Design review: a nanobody against twitching motility protein PilT

Target, PilT from an unclassified Cenarchaeum, possibly a single domain: MVQVRLPDIICDTGFLIHMASGRIQDSGYVIGSVTYLVPDVVISELNGLMNNPGKYHDAVGALRLADSMQHIQLGKKYADQALLDYVKVHGGIVATTDRQLKRAIKAAGRSVISLHNNNIILE

Starting nanobody (VHH): QWQLVESGGGLVQAGGSLRLSCTASGFSSFTIGPGWYRQTAGNEREWVAFISNSYFKIYADSVKGRFTISRDNAKNTVYLQMNSLKPEDTAVYYCAAILSNPDGVSWGQGTPVTVSS

Co-folded model of the target and the binder:
Amino acid sequence: MVQVRLPDIICDTGFLIHMASGRIQDSGYVIGSVTYLVPDVVISELNGLMNNPGKYHDAVGALRLADSMQHIQLGKKYADQALLDYVKVHGGIVATTDRQLKRAIKAAGRSVISLHNNNIILE
Amino acid sequence: QWQLVESGGGLVQAGGSLRLSCTASGFSSFTIGPGWYRQTAGNEREWVAFISNSYFKIYADSVKGRFTISRDNAKNTVYLQMNSLKPEDTAVYYCAAILSNPDGVSWGQGTPVTVSS
Repeated sequence: MVQVRLPDIICDTGFLIHMASGRIQDSGYVIGSVTYLVPDVVISELNGLMNNPGKYHDAVGALRLADSMQHIQLGKKYADQALLDYVKVHGGIVATTDRQLKRAIKAAGRSVISLHNNNIILE
Repeated sequence: QWQLVESGGGLVQAGGSLRLSCTASGFSSFTIGPGWYRQTAGNEREWVAFISNSYFKIYADSVKGRFTISRDNAKNTVYLQMNSLKPEDTAVYYCAAILSNPDGVSWGQGTPVTVSS
């Protein structure tokens, strides 16, 4: 029996914070199983935000959500480049709220999940 | 109300090792921690290491290769093995855990580490 496997979804920091907020209206876009990947550099960014009073609760929520997801070690200092390099080699979909990263992923011929008015948009 | 209690700090010569422990009490079923932080006088707290419930480990660049984080979920304890210690590792070390019930973050009171040259 052949299982249909959806592409992995690799999350950046901003998307993960939004996802954890519970405000995303979505989504019946998923048919089958989905694996969310959270890179080491994203988890490092979230831990760093624990020092920022304005971002503290967002960081906590995102770290709690990320604990239930699969973690990947990319070993890079810069999240945008790490995500771009990963999908160029392995495929998959980047989930991001960063316009510059979105443009780079699409220019590399890869798909992006982004947000518009709290709705998930596959591009 | 549950607590985090750090232990294992002390005075050590440069090149030496220490093992810190952080034990959660009063919260029986679940501990999620961002891990370990440290603070020197006059500076903000610096993140050091993180371990997930699935044992995924992440370190600050300043400690990679020298420090190892681990956890024992049966004991509600997170450990930080600190090897090849340097004078710049001198700080008060805090553990932190993300609570699921009640929501929030709990911080320990800190365990001082002094590394002499």

The site is mostly helical, running from target Asp40 to Asn51 and from Tyr56 to Asp67, with strand residues His71 and Ile72 and loop residues Gln73 and Lys77 alongside. Numbering is sequential along each chain and follows no antibody scheme. All structures and effects on binding here are computed estimates, not measurements.

Each variant is made from the best design so far, the incumbent. Substitutions are always in the binder.

The first variant combines Pro34→Met in CDR1 with Ile98→Thr in CDR3. Pro34 has no consistent target contact, while Ile98 rests against target Leu63 and Arg64. In summary, the pair is a predicted setback. The binder can no longer be placed with confidence. Threonine may be too small and polar beside Leu63, or losing proline may reshape CDR1.

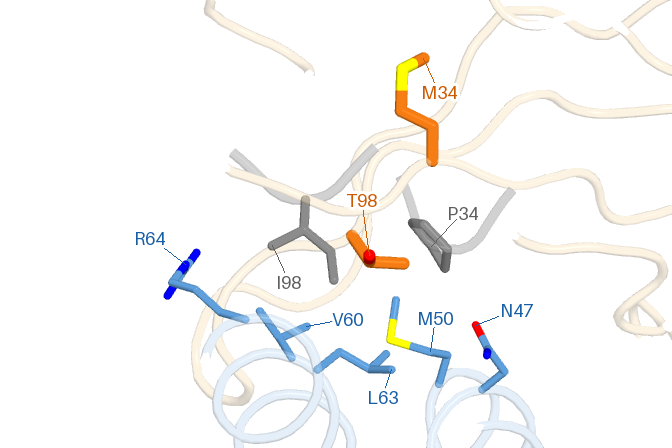
Ile98→Thr and Pro34→Met overlaid on the earlier pose near target Met50, Leu63 and Arg64, with old side chains gray, new ones orange and target residues blue. Throughout, dashed lines are the polar contacts of just the one model drawn; some don't hold up in repeat predictions, and the text doesn't count them.

Next comes Val105→Ala in CDR3, where valine lies against target Met50 and Tyr56. The computed verdict is an impaired binder. No reliable pose emerges. Alanine lacks two of valine's methyl groups and probably leaves this hydrophobic patch poorly covered.

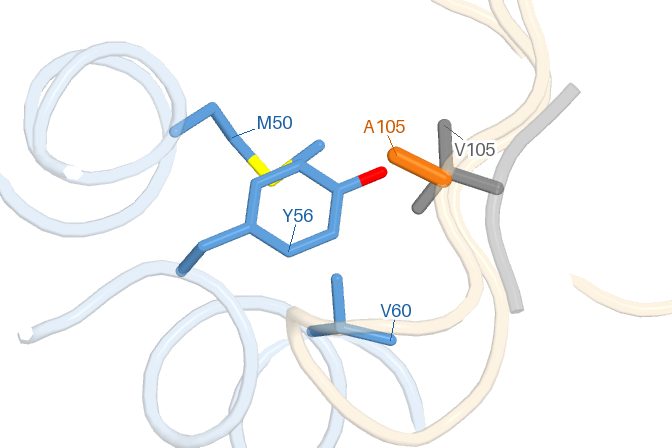
Val105→Ala overlaid on the earlier pose, with target Met50, Tyr56 and Val60.

Phe50→Met and Phe56→Pro replace two CDR2 rings. Phe50 touches target Ile43 and Asn47, and Phe56 spans target Asp40, Ile43, His71, Ile72 and Gln73. Benchmarked against the incumbent, the variant ranks lower for predicted binding. Its placement is uncertain. Lost aromatic surface is a plausible cause, as is proline's constraint on the backbone.

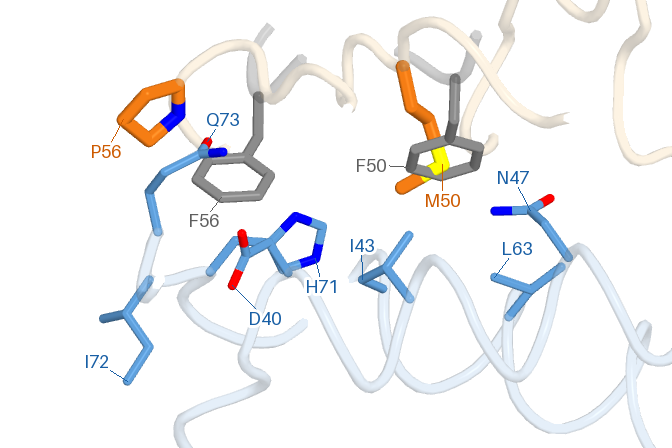
Phe56→Pro and Phe50→Met, with target Asp40, Ile43, Asn47 and His71 to Gln73.

Phe56→Tyr adds a hydroxyl to the ring beside the target strand, and Val105→Tyr enlarges the side chain on target Met50 and Tyr56. Together they amount to a modelled setback. There is no dependable pose to inspect. The hydroxyl may be costly to bury, or the new ring at 105 may crowd its patch.

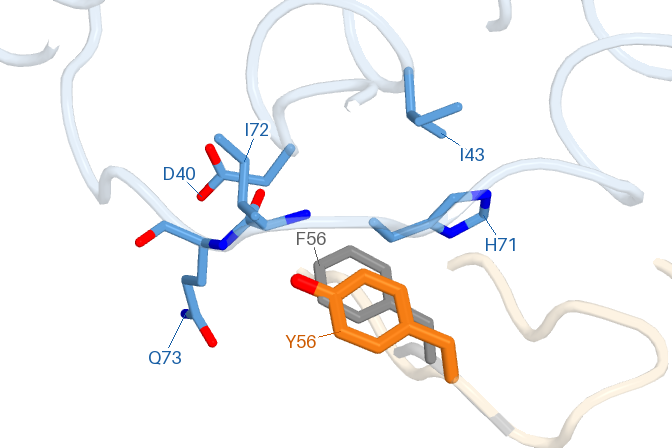
Phe56→Tyr, with target Asp40, Ile43 and His71 to Gln73.

Phe50→Leu alters the contact with target Ile43 and Asn47, and comes with Gly104→Ala at a CDR3 position lacking a stable partner. The predicted verdict is an impaired binder. The complex is left poorly defined. Leucine may fail to replace the flat ring, or CDR3 may rely on glycine's flexibility.

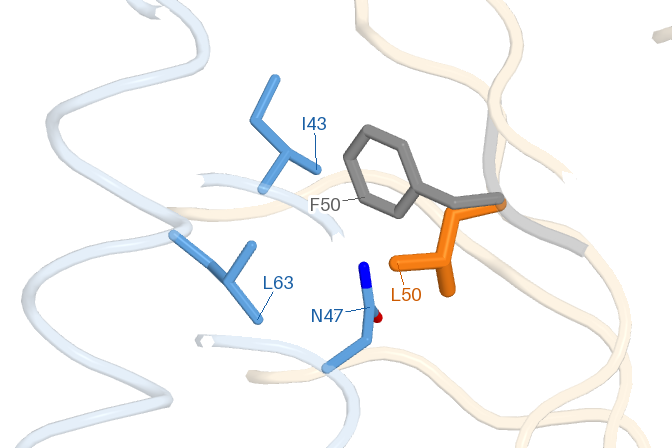
Phe50→Leu overlaid on the earlier pose, with target Ile43, Asn47 and Leu63.

Phe56→Asp replaces the ring between target Asp40, Ile43 and the strand, while Val105→Leu lengthens the side chain on target Met50 and Tyr56. Against the incumbent, this variant ranks lower for computed binding. It yields no trustworthy pose. A carboxylate near target Asp40 would plausibly be repelled while giving up the ring's packing, though the leucine may contribute too.

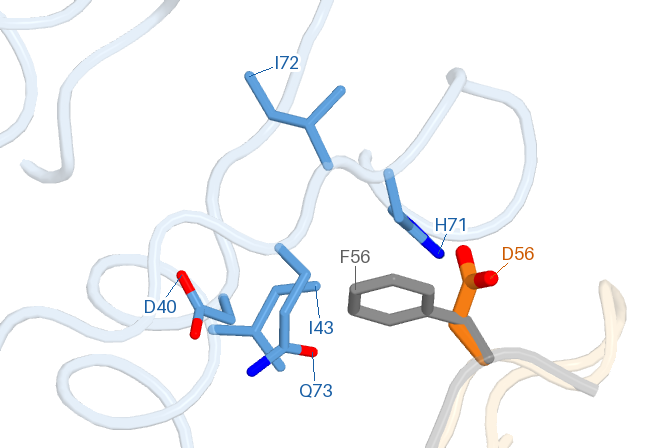
Phe56→Asp overlaid on the earlier pose, with target Asp40, Ile43 and His71 to Gln73.

Ile98→Leu moves a branch in the side chain that meets target Leu63 and Arg64. In sum, it is a predicted setback. The binder's position becomes uncertain, and the starting design remains the incumbent. Since size and hydrophobicity hardly change, shape appears to matter here.

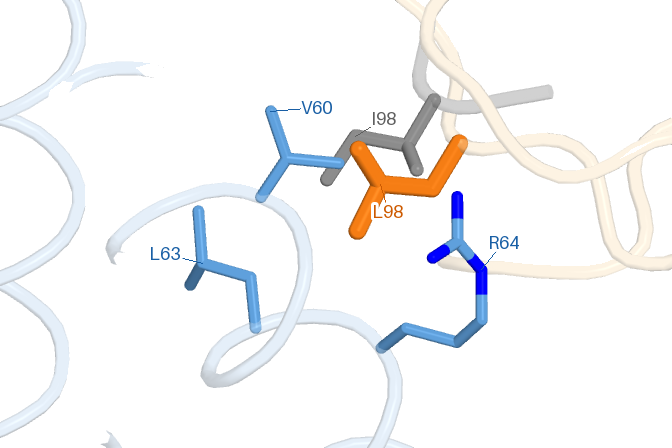
Ile98→Leu, with target Val60, Leu63 and Arg64.

Ile58→Val shortens a CDR2 side chain that sits against target Asp40 and Ile43. The computed verdict is a greatly improved binder, which becomes the incumbent. Valine keeps both partners, and over in CDR3 the backbone of binder Asn101 gains a hydrogen bond to target Arg64. The smaller residue may let the binder settle more closely, although the local contacts do not explain so large a gain.

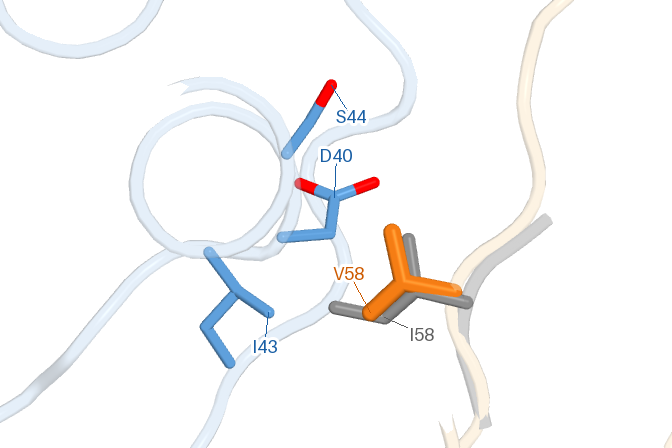
Ile58→Val, with target Asp40, Ile43 and Ser44.

On that background, Asn53→Ser in CDR2 is paired with Gly104→Asp. Asn53 hydrogen-bonds to target Asp67, and Gly104 only grazes target Arg64. Benchmarked against the incumbent, the variant ranks higher for predicted binding, and both substitutions are carried forward with Val58. Ser53 bonds to Asp67 through both side-chain and backbone interactions, whereas Asp104 has no lasting contact. A short hydroxyl may suit that carboxylate, but Asp104 could act through loop shape or overall charge, so neither can be credited alone.

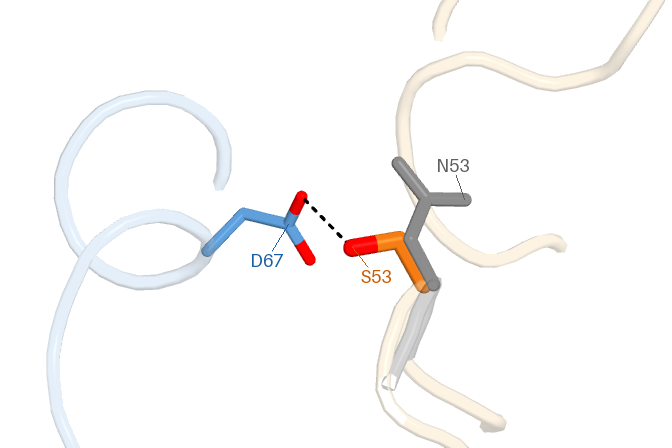
Asn53→Ser, with target Asp67.

Asp103→Glu lengthens a CDR3 acid that forms a salt bridge with target Arg64 in the starting design but has no regular partner in the incumbent. The prediction amounts to a neutral change, and it is not kept. Glu103 reaches far enough to lie against Arg64, but that contact seems to add little.

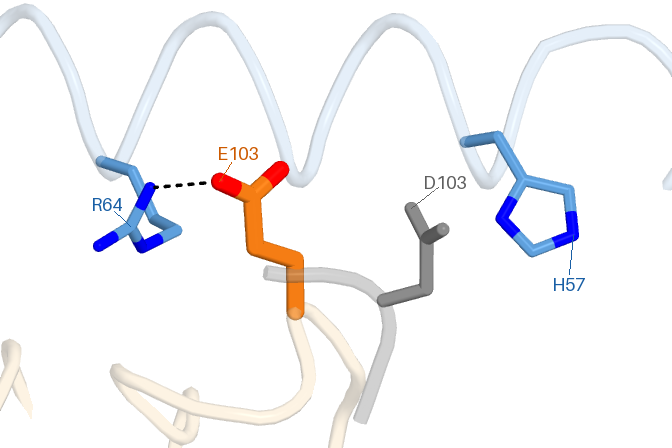
Asp103→Glu, with target His57 and Arg64.

Thr31→Pro changes a CDR1 residue with no settled contact, and Ser53→Arg replaces the hydrogen-bonding partner of target Asp67. The modelled verdict is an equivalent binder, so the incumbent stays. Pro31 also lacks a partner, and Arg53 forms a salt bridge with Asp67. Meanwhile binder Phe50 loses target Leu63, and binder Phe56 loses target Ile43. The charge pair may simply offset the lost hydrogen bonds and packing.

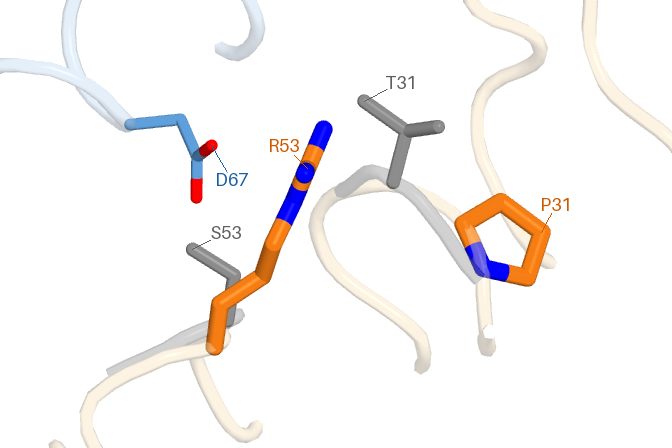
Ser53→Arg and Thr31→Pro, with target Asp67.

Pro102→Arg and Asp103→Glu alter neighbors in CDR3. Pro102 brushes target Arg64, and Asp103 makes no consistent contact. The variant ranks about level with the incumbent for predicted binding and is set aside. Arg102 still only brushes Arg64, Glu103 skims target Val60, and binder Ile32 picks up target Leu63. Such light contact may explain why these substitutions are tolerated.

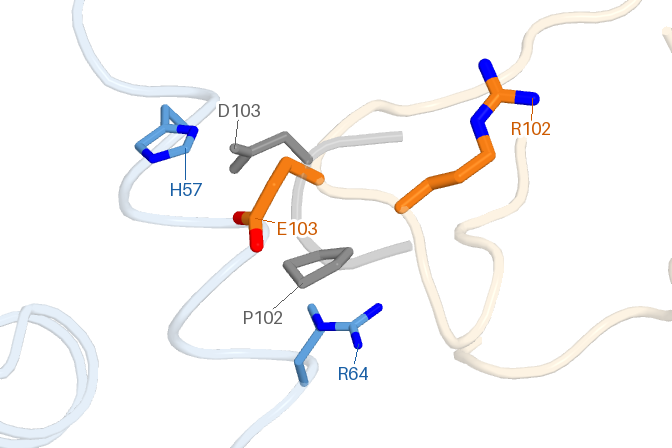
Asp103→Glu and Pro102→Arg, with target His57 and Arg64.

Leu99→Lys and Val105→Met also lie in CDR3. Leu99 makes a backbone hydrogen bond to target Arg64, and Val105 now covers target Met50, Tyr56 and Val60. In summary, the computed change is neutral, and neither is adopted. Lys99 preserves the bond, as a backbone interaction allows. Met105 covers the same patch and adds a backbone hydrogen bond to Tyr56, suggesting that a flexible hydrophobic chain can stand in for valine.

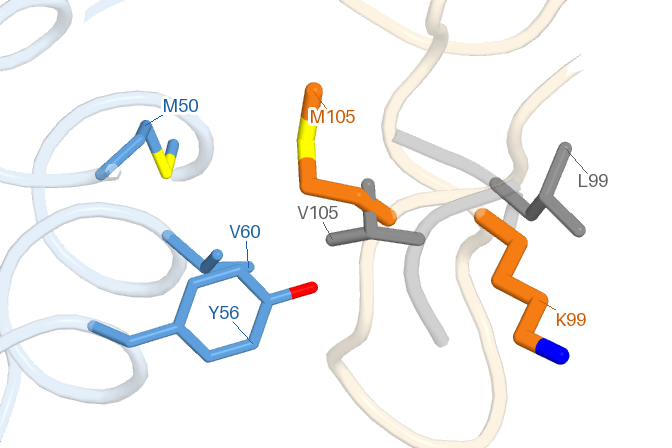
Val105→Met and Leu99→Lys, with target Met50, Tyr56 and Val60.

Val58→Arg changes the residue on target Asp40 and Ile43, and Pro102→Trp changes one at the fringe of target Arg64. The predicted verdict is a severely impaired binder. No convincing pose remains. Although arginine could in principle pair with Asp40, it may be too bulky where valine outperforms isoleucine. Tryptophan could also disturb CDR3.

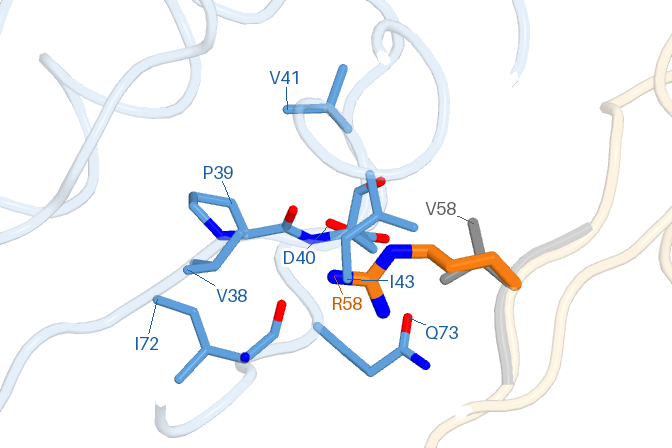
Val58→Arg overlaid on the earlier pose, with target Asp40, Ile43, Ile72 and Gln73.

Val105→Ala is now tried on the current incumbent, trimming the side chain on target Met50, Tyr56 and Val60. Benchmarked against that design, it ranks far lower for predicted binding. Again the binder cannot be reliably placed. The gains made elsewhere apparently do not relieve the need for hydrophobic bulk here.

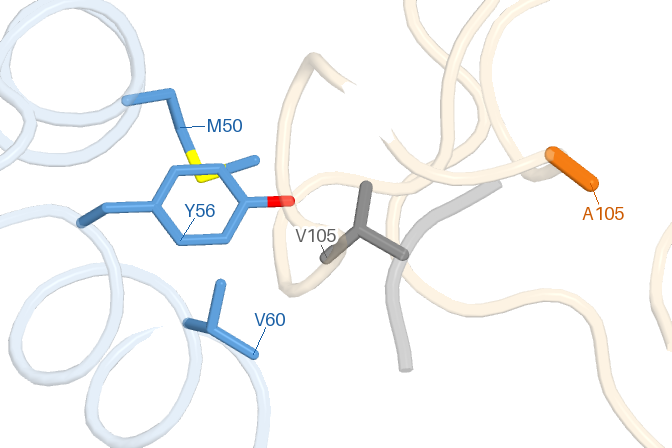
Val105→Ala overlaid on the incumbent's pose, with target Met50, Tyr56 and Val60.

Ile32→Arg in CDR1 is combined with Phe50→Thr. Ile32 leans on target Arg64 and Asp67, and Phe50 on target Ile43, Asn47 and Leu63. Overall, this is a modelled setback. Arg32 retains only Arg64, and Thr50 scarcely reaches Asn47. Binder Gly33 and Asp103 gain backbone hydrogen bonds to target Asp67 and His57 respectively, and binder Glu44 meets target Asn51. However, binder Tyr37 loses its bond to the target Asn47 backbone, and binder Phe56 and Val105 lose target Ile43 and Met50 respectively. This suggests a shift away from the hydrophobic center of the site, which either substitution could cause.

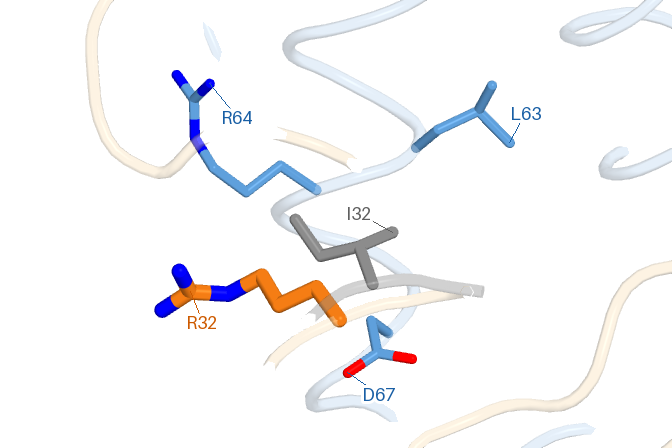
Ile32→Arg, with target Leu63, Arg64 and Asp67.

The best design carries Ile58→Val, Asn53→Ser and Gly104→Asp. It ranks far above the start for predicted binding, and its interface is modelled with confidence.

Final sequence: QWQLVESGGGLVQAGGSLRLSCTASGFSSFTIGPGWYRQTAGNEREWVAFISSSYFKVYADSVKGRFTISRDNAKNTVYLQMNSLKPEDTAVYYCAAILSNPDDVSWGQGTPVTVSS

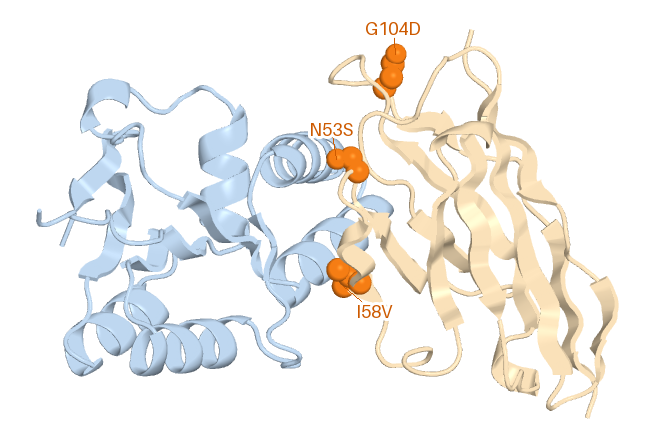
The final complex, with the target pale blue, the binder pale orange and side chains that differ from the start as orange spheres.

The predictions favor closely fitted hydrophobic side chains on this target's helices. The clearest evidence comes from single substitutions in the binder: valine at 58 against target Asp40 and Ile43, isoleucine at 98 against target Leu63, and more bulk than alanine at 105 over target Met50, Tyr56 and Val60. Valine serves at 105, and apparently methionine does too. Binder Phe50 and Phe56 look worth keeping, though each is only changed alongside another residue.

Polar contacts surround that packing. Binder Ser53 engages target Asp67, while backbone hydrogen bonds link binder Leu99 and Ser100 to target Arg64, and binder Lys57 to target Gln73. The binder's framework residues Tyr37, Arg45 and Trp47 meet the target between Ser44 and Asn51 and remain untested. The predictions show little reward for new charged side chains at binder positions 53, 99, 102 and 103. They argue against shrinking 105 or reshaping 98 and, less certainly, against removing the rings at 50 and 56 or placing a large charged residue at 58.